# Side-chain changes in a nanobody against Pcar_0617

The starting design was a 123-residue nanobody modelled against the UPF0235 protein Pcar_0617 from Syntrophotalea carbinolica. None of these binders was made or assayed; all structures and binding effects are predictions.

Target sequence: MAECLSQTDKGVVLSVHVQPRASRNELAGLQGESLKIRLTSPPVEGAANKLCREFLAKLLGVAKSRVTLVSGDKSRHKRLLIEGVTLDEVRNKLL

Starting nanobody: EVQLVESGGGLVQAGGSLRLSCAASGFTFSNSLMGWYRQAPGKQRVVVASINFFGSTKYSNSVKGRFTISRDNAKNTVYLQMNSLKPEDTAVYYCAKIIIDLGEPYTLEPDYWGQGTQVTVSS

In silico complex, binder last:
């Protein structure tokens, strides 16, 4: 089973692998235990973190404030907490 | 090398059923988003159904309730069960490995295509 999602007391934690400097922003399936996201941004940590939060909030239909970076501020391997969603909701929207 | 090979097309009378198969190789199938597209004569190729790596499915309004997409990760195969077929379902059906373009709006984009299989529904 892909372990890119885990349920916690506060919501769902999503593991993400970011590829910066891509030709376009895209969700490209899984890479190992992480959701693979390609971003056009340079490898500057603030820009990539901001785009990940924005794209995931829009994809999942939640306010951006409910998507917080819990680890990987300076890493391509990031974990984000999404509050107010269930595992099934996230699984259905990652299409 | 990514390869997608469709089979199961043919001639069928209206109201009938067909099951399409797509054998995939050259990538980690269980990690991928897959879909079926179709192209009717003189029209653009359009998405019919998609299935993500968790098995969650989506359908176009024209086929919802009649078509079912499924996947068998052990066999690296995606299927399209087509029931209650109508003449307007006549098209070449293509299997695709897809990604989500995170633009405005978010769209499903085919990364690779199969060769296609003809489905013809007679009245």
């Amino acid at each position: 089973m892909a372990e890119c999602l885990s349920q916690t007391d506060k919501g769902v934690v999503l593991s993400v692998h970011v590829q910066p400097r891509a030709s376009r922003n895209e969700l490209a399936g899984l890479q190992g235990e992480s959701l693979k996201i390609r971003l056009t941004s340079p490898p500057v940590e603030g820009a990539a973190n901001k785009l990940c939060r924005e794209f995931l909030a829009k994809l999942l239909g939640v306010a951006k404030s409910r998507v917080t970076l819990v680890s990987g501020d300076k890493s391509r391997h990031k974990r984000l907490l999404i509050e107010g969603v269930t595992l099934d909701e996230v699984r259905n929207k990652l299409l | 090398e990514v390869q997608l090979v469709e089979s199961g097309g043919g001639l069928v009378q209206a109201g009938g059923s067909l099951r399409l198969s797509c054998a995939a190789s050259g990538f980690t199938f269980s990690n991928s988003l897959m879909g079926w597209y179709r192209q009717a004569p003189g029209k653009q190729r359009v998405v019919v159904a998609s299935i993500n790596f968790f098995g969650s499915t989506k359908y176009s309004n024209s086929v919802k309730g009649r078509f079912t997409i499924s996947r068998d990760n052990a066999k690296n195969t995606v299927y399209l069960q087509m029931n209650s077929l109508k003449p307007e379902d006549t098209a070449v059906y293509y299997c695709a490995k897809i990604i989500i373009d995170l633009g405005e709006p978010y769209t499903l984009e085919p990364d690779y295509w199969g060769q296609g299989t003809q489905v013809t529904v007679s009245s």

Residues are numbered sequentially along each chain, not by an antibody scheme. The binder's CDR3 lay along a target strand, with backbone hydrogen bonds from I100 to target L27 and from L102 to target N25, while Y106 rested on the target helix carrying F55, K58 and L59. In CDR2, F53 covered target G29, L30 and L35, and F54 met target L5, R91 and L94. N31 in CDR1 paired with the backbone of target L30.

## I100→V/D101→L

Binder I100 touched target L27 and L95, and D101 formed a salt bridge with target R24. On the matter of I100→V/D101→L, predicted binding was essentially unaffected, and the starting design remained the current lead.

V100 kept the backbone bond but lost target L95. L101 lay against target R24, which paired with binder E109 instead, possibly offsetting the losses.

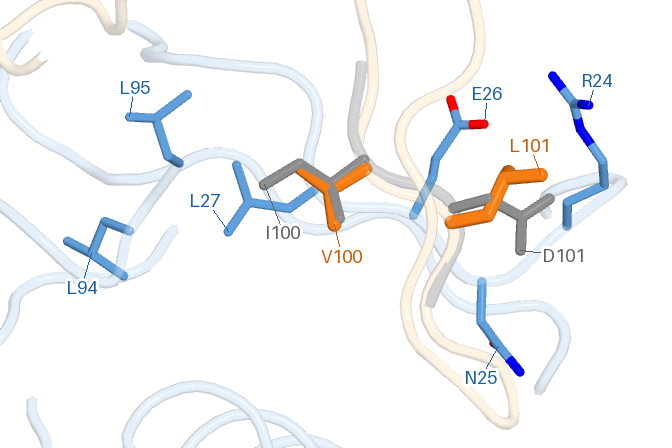
I100→V/D101→L near target R24, L27 and L95, with old side chains gray, new ones orange and target residues blue. Only one of the repeated predictions is pictured each time, with dashes for its possible hydrogen bonds; the text follows the consensus of the predictions, so the two can differ.

## I99→T/D101→Y

Binder I99 rested on target E26 and A28, near the D101 salt bridge. Introducing I99→T/D101→Y was predicted to lower binding sharply.

No reliable pose emerged. A polar threonine may have covered the strand poorly, or tyrosine may have crowded target R24.

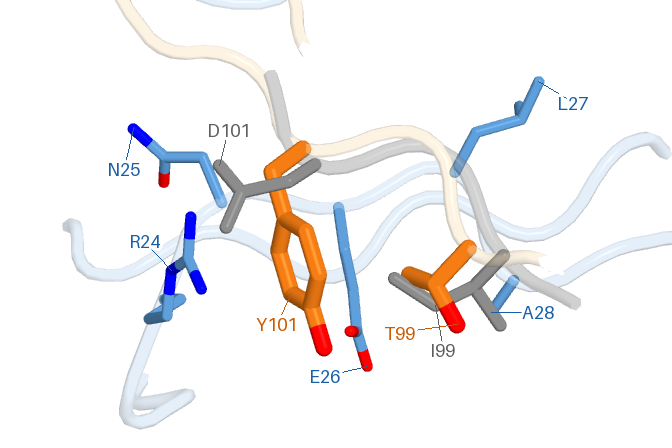
I99→T/D101→Y with target residues R24 through A28.

## N31→L/F53→M/S56→Q

Binder N31 and F53 both touched target L30, while S56 hydrogen-bonded to target N92. With N31→L/F53→M/S56→Q, the modelled complex seemed far more loosely bound.

The binder's placement became uncertain, and no single change could be blamed.

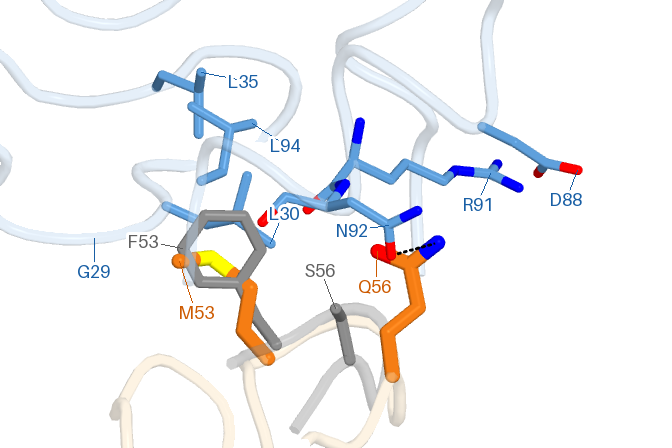
F53→M and S56→Q with target G29, L30, L35, R91 and N92.

## N52→L/F53→W

Binder N52 hydrogen-bonded to the backbone of target R91 and touched L95; F53 lay over target G29, L30 and L35. The N52→L/F53→W variant looked, in prediction, like a much worse binder than the current lead.

It had no dependable docking position. Leucine lacks asparagine's hydrogen-bonding amide and tryptophan needs extra room, so either could have been responsible.

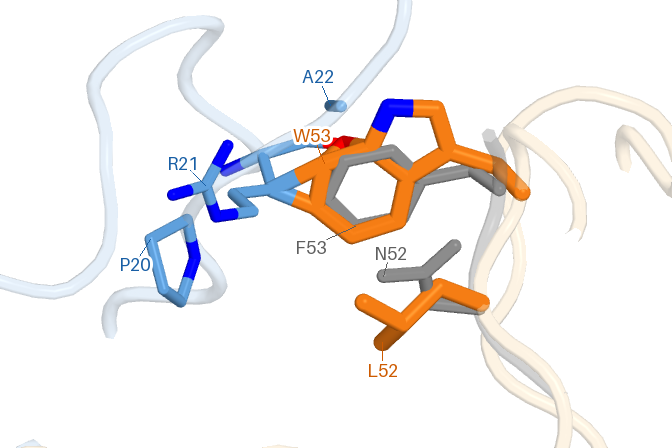
N52→L/F53→W, with the old binder overlaid on the new pose, near target P20, R21 and A22.

## T28→S/I98→L

Neither binder T28 in CDR1 nor I98 in CDR3 touched the target consistently. T28→S/I98→L appeared inconsequential for predicted binding and was not kept.

The replacements also stayed out of steady contact. Target R24 switched from binder D101 to E109, suggesting that it needed no particular partner.

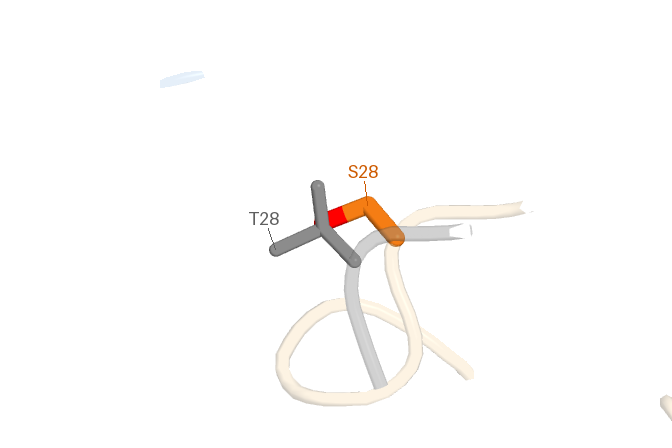
T28→S, with no target residue near enough to draw.

## F54→Y

Binder F54 sat among target L5, R91 and L94, where the ends of the target chain approached each other. On the matter of F54→Y, predicted binding improved slightly, making this the current lead.

Y54 retained target L5 and R91, reached M1 and hydrogen-bonded to E3, while binder F53 picked up target L94. The added hydroxyl plausibly supplied the small gain.

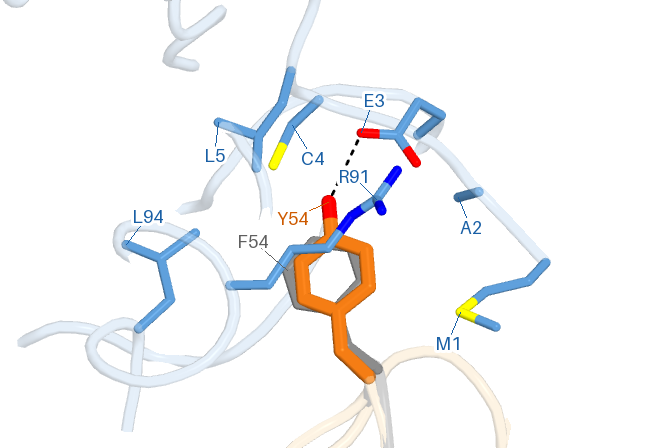
F54→Y among target M1, E3, L5, R91 and L94.

## I51→M/L102→V

Binder I51 in CDR2 only grazed target L95, whereas L102 fitted against target N25, E26 and F55. Introducing I51→M/L102→V was expected to lower binding greatly.

The pose was unresolved. Valine may have been too short to span the target's strand and helix, although methionine could also have disturbed CDR2.

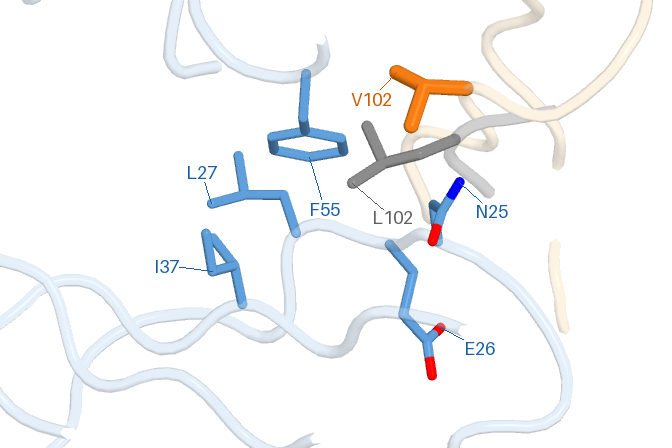
L102→V near target N25, E26, L27, I37 and F55.

## Y54→L/L102→I

Binder Y54 held the hydrogen bond to target E3, and L102 the backbone bond to target N25. With Y54→L/L102→I, the computed complex seemed much more loosely bound.

No trustworthy contacts could be read. Losing the ring at 54 and branching next to the backbone at 102 were both plausible causes.

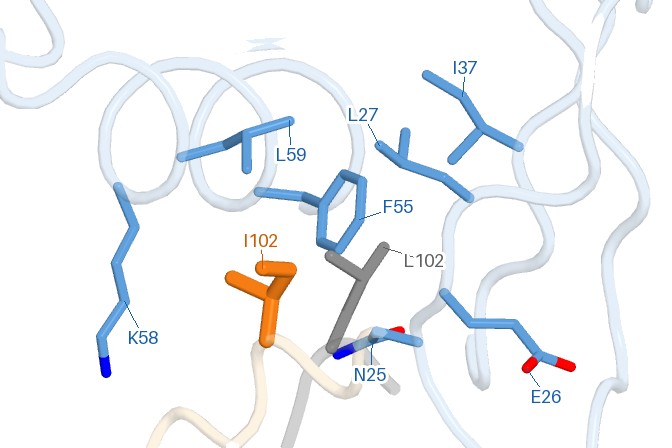
L102→I near target N25, E26, I37, F55 and L59.

## Y54→F/L102→N

Binder Y54 touched the target's N-terminus and R91, while L102 leaned on target F55. The Y54→F/L102→N variant looked like a far worse binder than the current lead in the prediction.

It found no convincing pose. A polar amide probably suited the target's F55 ring poorly, though that change was not isolated.

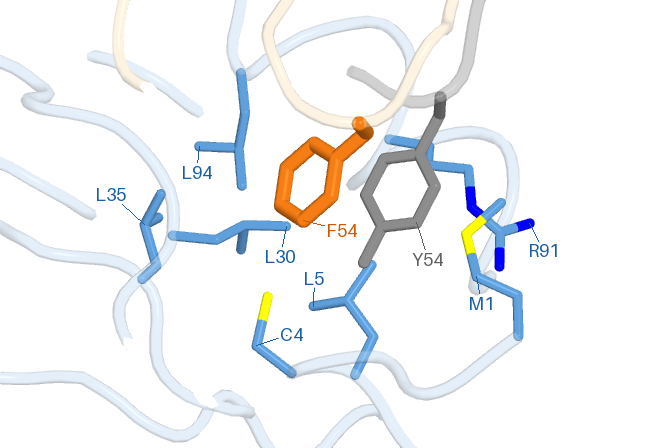
Y54→F with target M1, C4, L5, R91 and L94.

## N31→W/F53→V/L102→V

Binder N31 touched target L30, F53 covered target G29, L30, L35 and L94, and L102 met target N25, E26 and F55. N31→W/F53→V/L102→V appeared severely detrimental to predicted binding.

The interface could not be modelled reliably. Every replacement of L102 had accompanied a large loss, pointing to that leucine, but always alongside other changes.

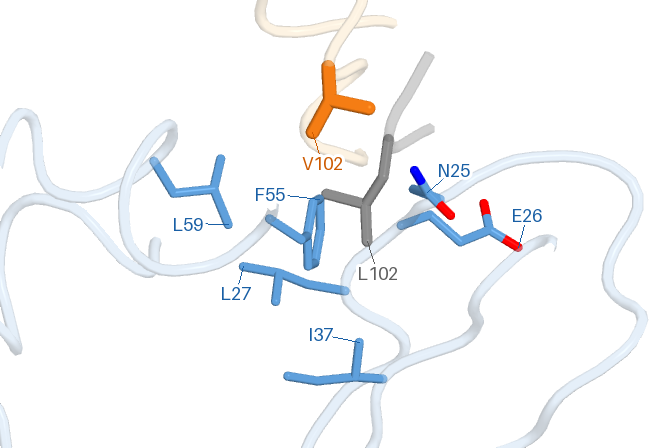
L102→V with target N25, E26, L27, F55 and L59.

## F53→I/Y54→W

The binder's adjacent F53 and Y54 rings covered a patch including target L5, L30, L35 and R91. On the matter of F53→I/Y54→W, computed binding was about unchanged, and the current lead stayed.

I53 touched target L30 and L95, and W54 touched target C4, L5, R91 and L94. The binder's D101 salt bridge disappeared. The larger ring may have compensated for its smaller neighbour.

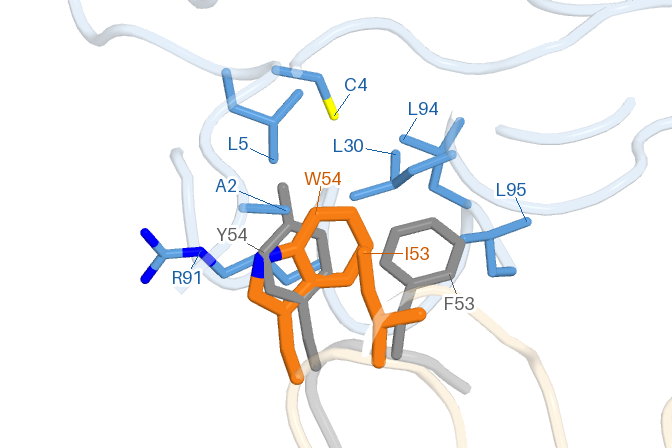
F53→I/Y54→W among target C4, L5, L30, R91, L94 and L95.

## N31→M

Binder N31 lay against target L30, their backbones hydrogen-bonded. Introducing N31→M was predicted to lower binding.

M31 preserved both interactions and added target A2, so the contacts did not explain the loss.

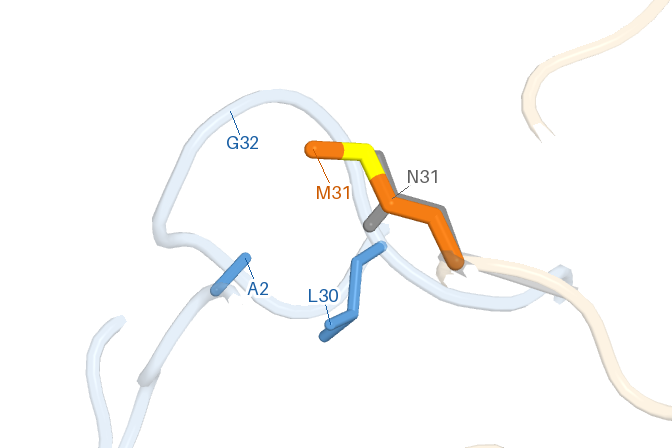
N31→M beside target A2, L30 and G32.

## I99→V/I100→V/D101→L

Along CDR3, I99 touched target E26 and A28, I100 touched target L27 and L95, and D101 paired with target R24. With I99→V/I100→V/D101→L, the modelled complex seemed more tightly bound. This became the current lead, still carrying Y54.

Both valines kept the isoleucines' contacts, and L101 traded the salt bridge for packing against target R24. Since I100→V/D101→L had been neutral earlier, V99 may have let the strands fit more comfortably, although position 54 also differed between those variants.

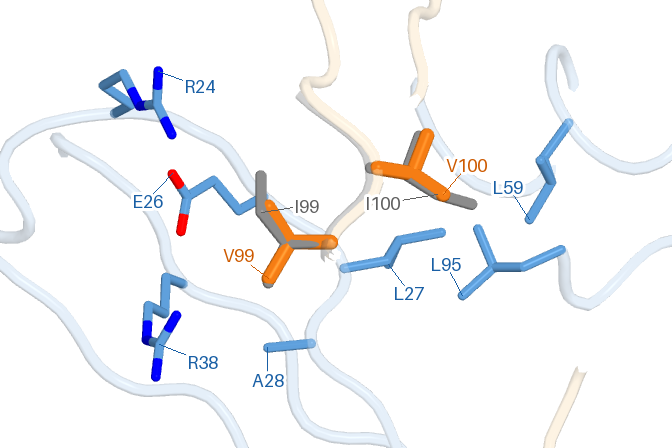
I99→V and I100→V with target R24, E26, L27, A28 and L95.

## E104→P

In the current lead, binder E104 in CDR3 formed a salt bridge with target K58. The E104→P variant looked, by prediction, like a worse binder.

Proline scarcely reached that lysine, and binder L102 lost contact with target E26. The missing charge, a stiffened loop or both could account for the decline.

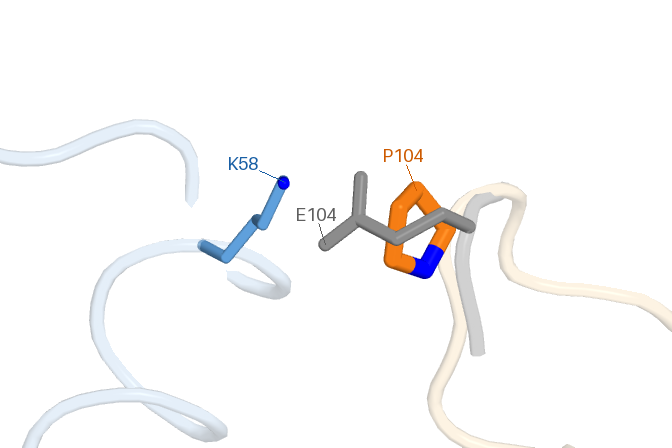
E104→P beside target K58.

## N31→G/Y54→F/Y106→F

Binder N31 touched target L30, Y54 bonded to target E3, and Y106 hydrogen-bonded to the backbone of target F55. N31→G/Y54→F/Y106→F appeared inconsequential for computed binding and was set aside.

G31 kept the backbone bond, F54 touched target A2, C4, L5, R91 and L94, and F106 stayed on the helix without its hydrogen bond. The E104 salt bridge was lost, but new links from binder G103 to target K58 and binder E109 to target R24 may have compensated.

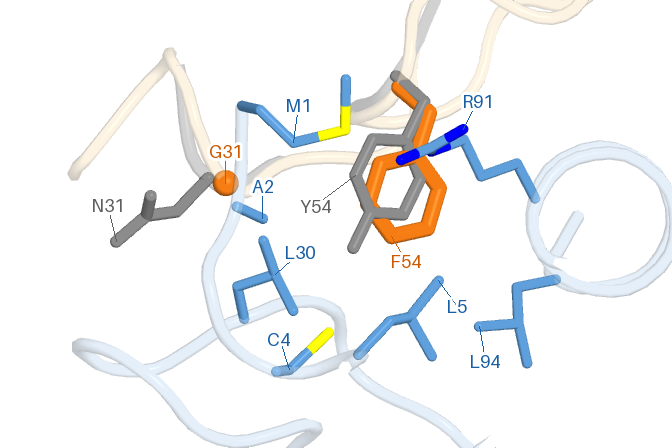
Y54→F and N31→G with target A2, C4, L5, L30, R91 and L94.

## Y54→F

Binder Y54 contacted target M1, E3, L5 and R91. On the matter of Y54→F alone, predicted binding suffered heavily.

F54 touched target C4, L5 and R91, without the E3 bond. Binder N52 also lost a hydrogen bond to the target L94 backbone, S56 its packing against target N92, and V100 its contact with target L95. The hydroxyl had mattered only slightly before, so this wider loosening may have contributed.

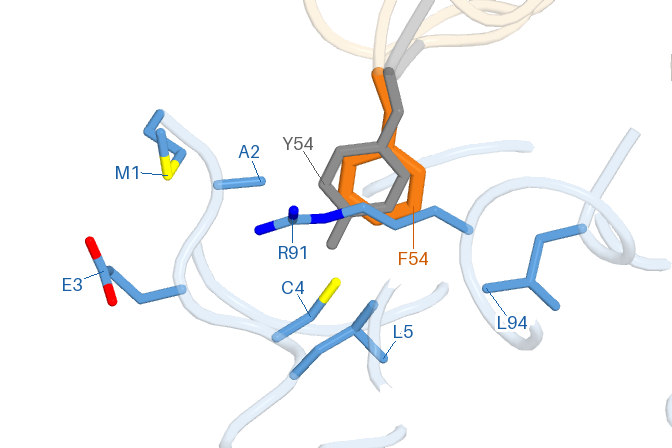
Y54→F near target M1, E3, C4, L5 and R91.

## Y54→F/G103→P

Binder Y54 reached the target's N-terminus, while G103 in CDR3 just brushed target K58. Introducing Y54→F/G103→P was predicted to lower binding steeply.

F54 met target A2, C4, L30, R91 and L94, and P103 made no lasting contact. Binder N31 lost its backbone pairing with target L30, though another hydrogen bond replaced it, and F53 left target L35. Y54→F alone had fared similarly, so proline's share was unclear.

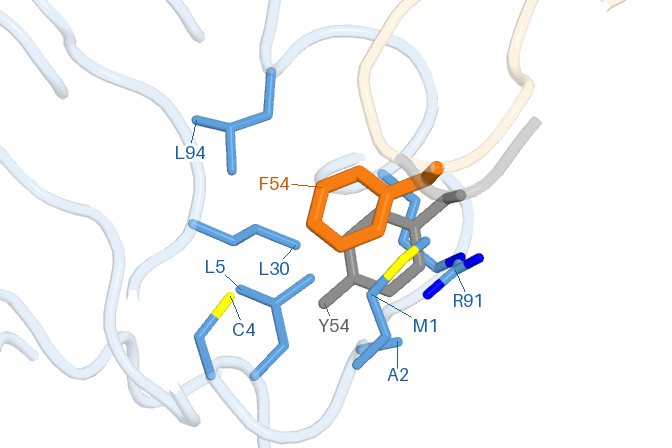
Y54→F among target A2, C4, L30, R91 and L94.

## Y54→F/V100→I

Binder Y54 bonded to target E3, and V100 sat against target L27 and L95. With Y54→F/V100→I, the modelled complex seemed far more tightly bound, and this became the current lead.

F54 touched target C4, L5 and R91, and I100 kept valine's partners. Binder F53 gained target L27, binder K58 regained target L95, and binder D111 formed a salt bridge with target R24. Only position 100 separated this variant from Y54→F alone, so isoleucine made the difference in that setting, perhaps by better filling the space between target L27 and L95.

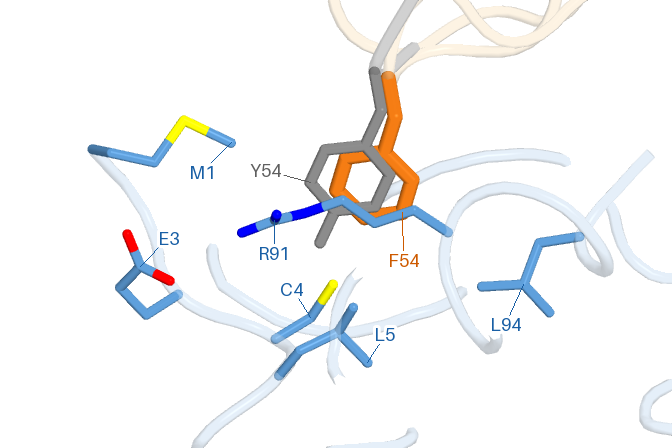
Y54→F with target M1, E3, C4, L5, R91 and L94.

## V99→F

Binder V99 rested on target E26 and A28. The V99→F variant looked like a much worse binder than the current lead in the prediction.

F99 touched target R24 and E26 but left A28, and CDR2 lost contacts with target L27, L94 and L95. The ring was probably too bulky and shifted the binder, despite some new packing elsewhere.

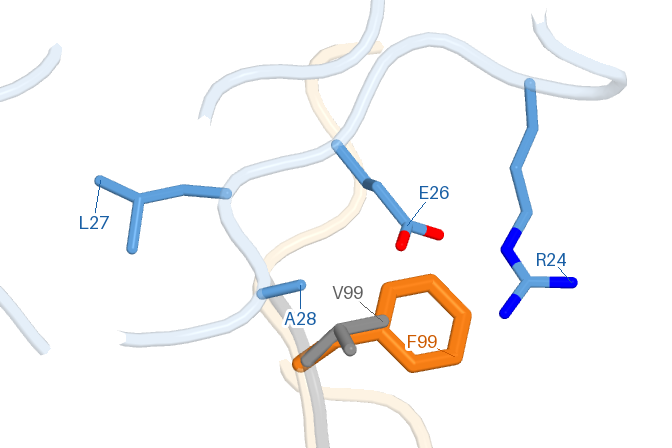
V99→F beside target R24, E26, L27 and A28.

## The resulting design

The best design overall came from Y54→F/V100→I and was predicted to bind far better than the start, with a confidently modelled interface. Positions 54 and 100 had returned to their original residues, leaving only I99→V/D101→L.

Final nanobody: EVQLVESGGGLVQAGGSLRLSCAASGFTFSNSLMGWYRQAPGKQRVVVASINFFGSTKYSNSVKGRFTISRDNAKNTVYLQMNSLKPEDTAVYYCAKIVILLGEPYTLEPDYWGQGTQVTVSS

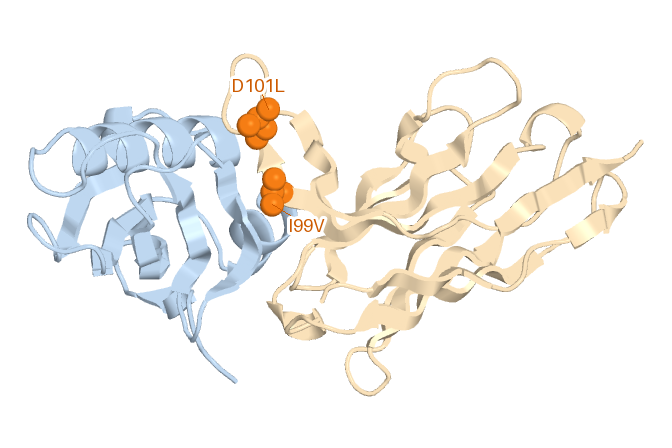
The final complex, with the target pale blue, the binder pale orange and the I99→V/D101→L side chains as orange spheres.

## What this target wants from a binder

The predictions favored a CDR3 whose backbone paired with target N25 and L27 and whose side chains were nonpolar and closely sized. The best combination placed valine at 99 over target E26 and A28, isoleucine at 100 against target L27 and L95, leucine at 101 against target R24, and leucine at 102 against target F55. Target R24 could take its salt bridge from elsewhere in the loop. Glutamate was preferred to proline at 104, and an aromatic ring at 106 covered the helix.

In CDR2, the favored arrangement had N52 and S56 hydrogen-bonding near the target's C-terminus, a hydrophobic residue at 53 and an aromatic one at 54. The best ring at 54 depended on the rest of the binder: with V99 and V100, phenylalanine fared poorly except alongside G31 and F106, yet with V99 and I100 it belonged to the best design. In CDR1, position 31 supplied a backbone bond to target L30.

The predictions most directly disfavored phenylalanine at binder position 99, methionine at 31 and proline at 104. They also argued against replacing L102 or N52, or putting threonine at 99, though that evidence came only from combined changes.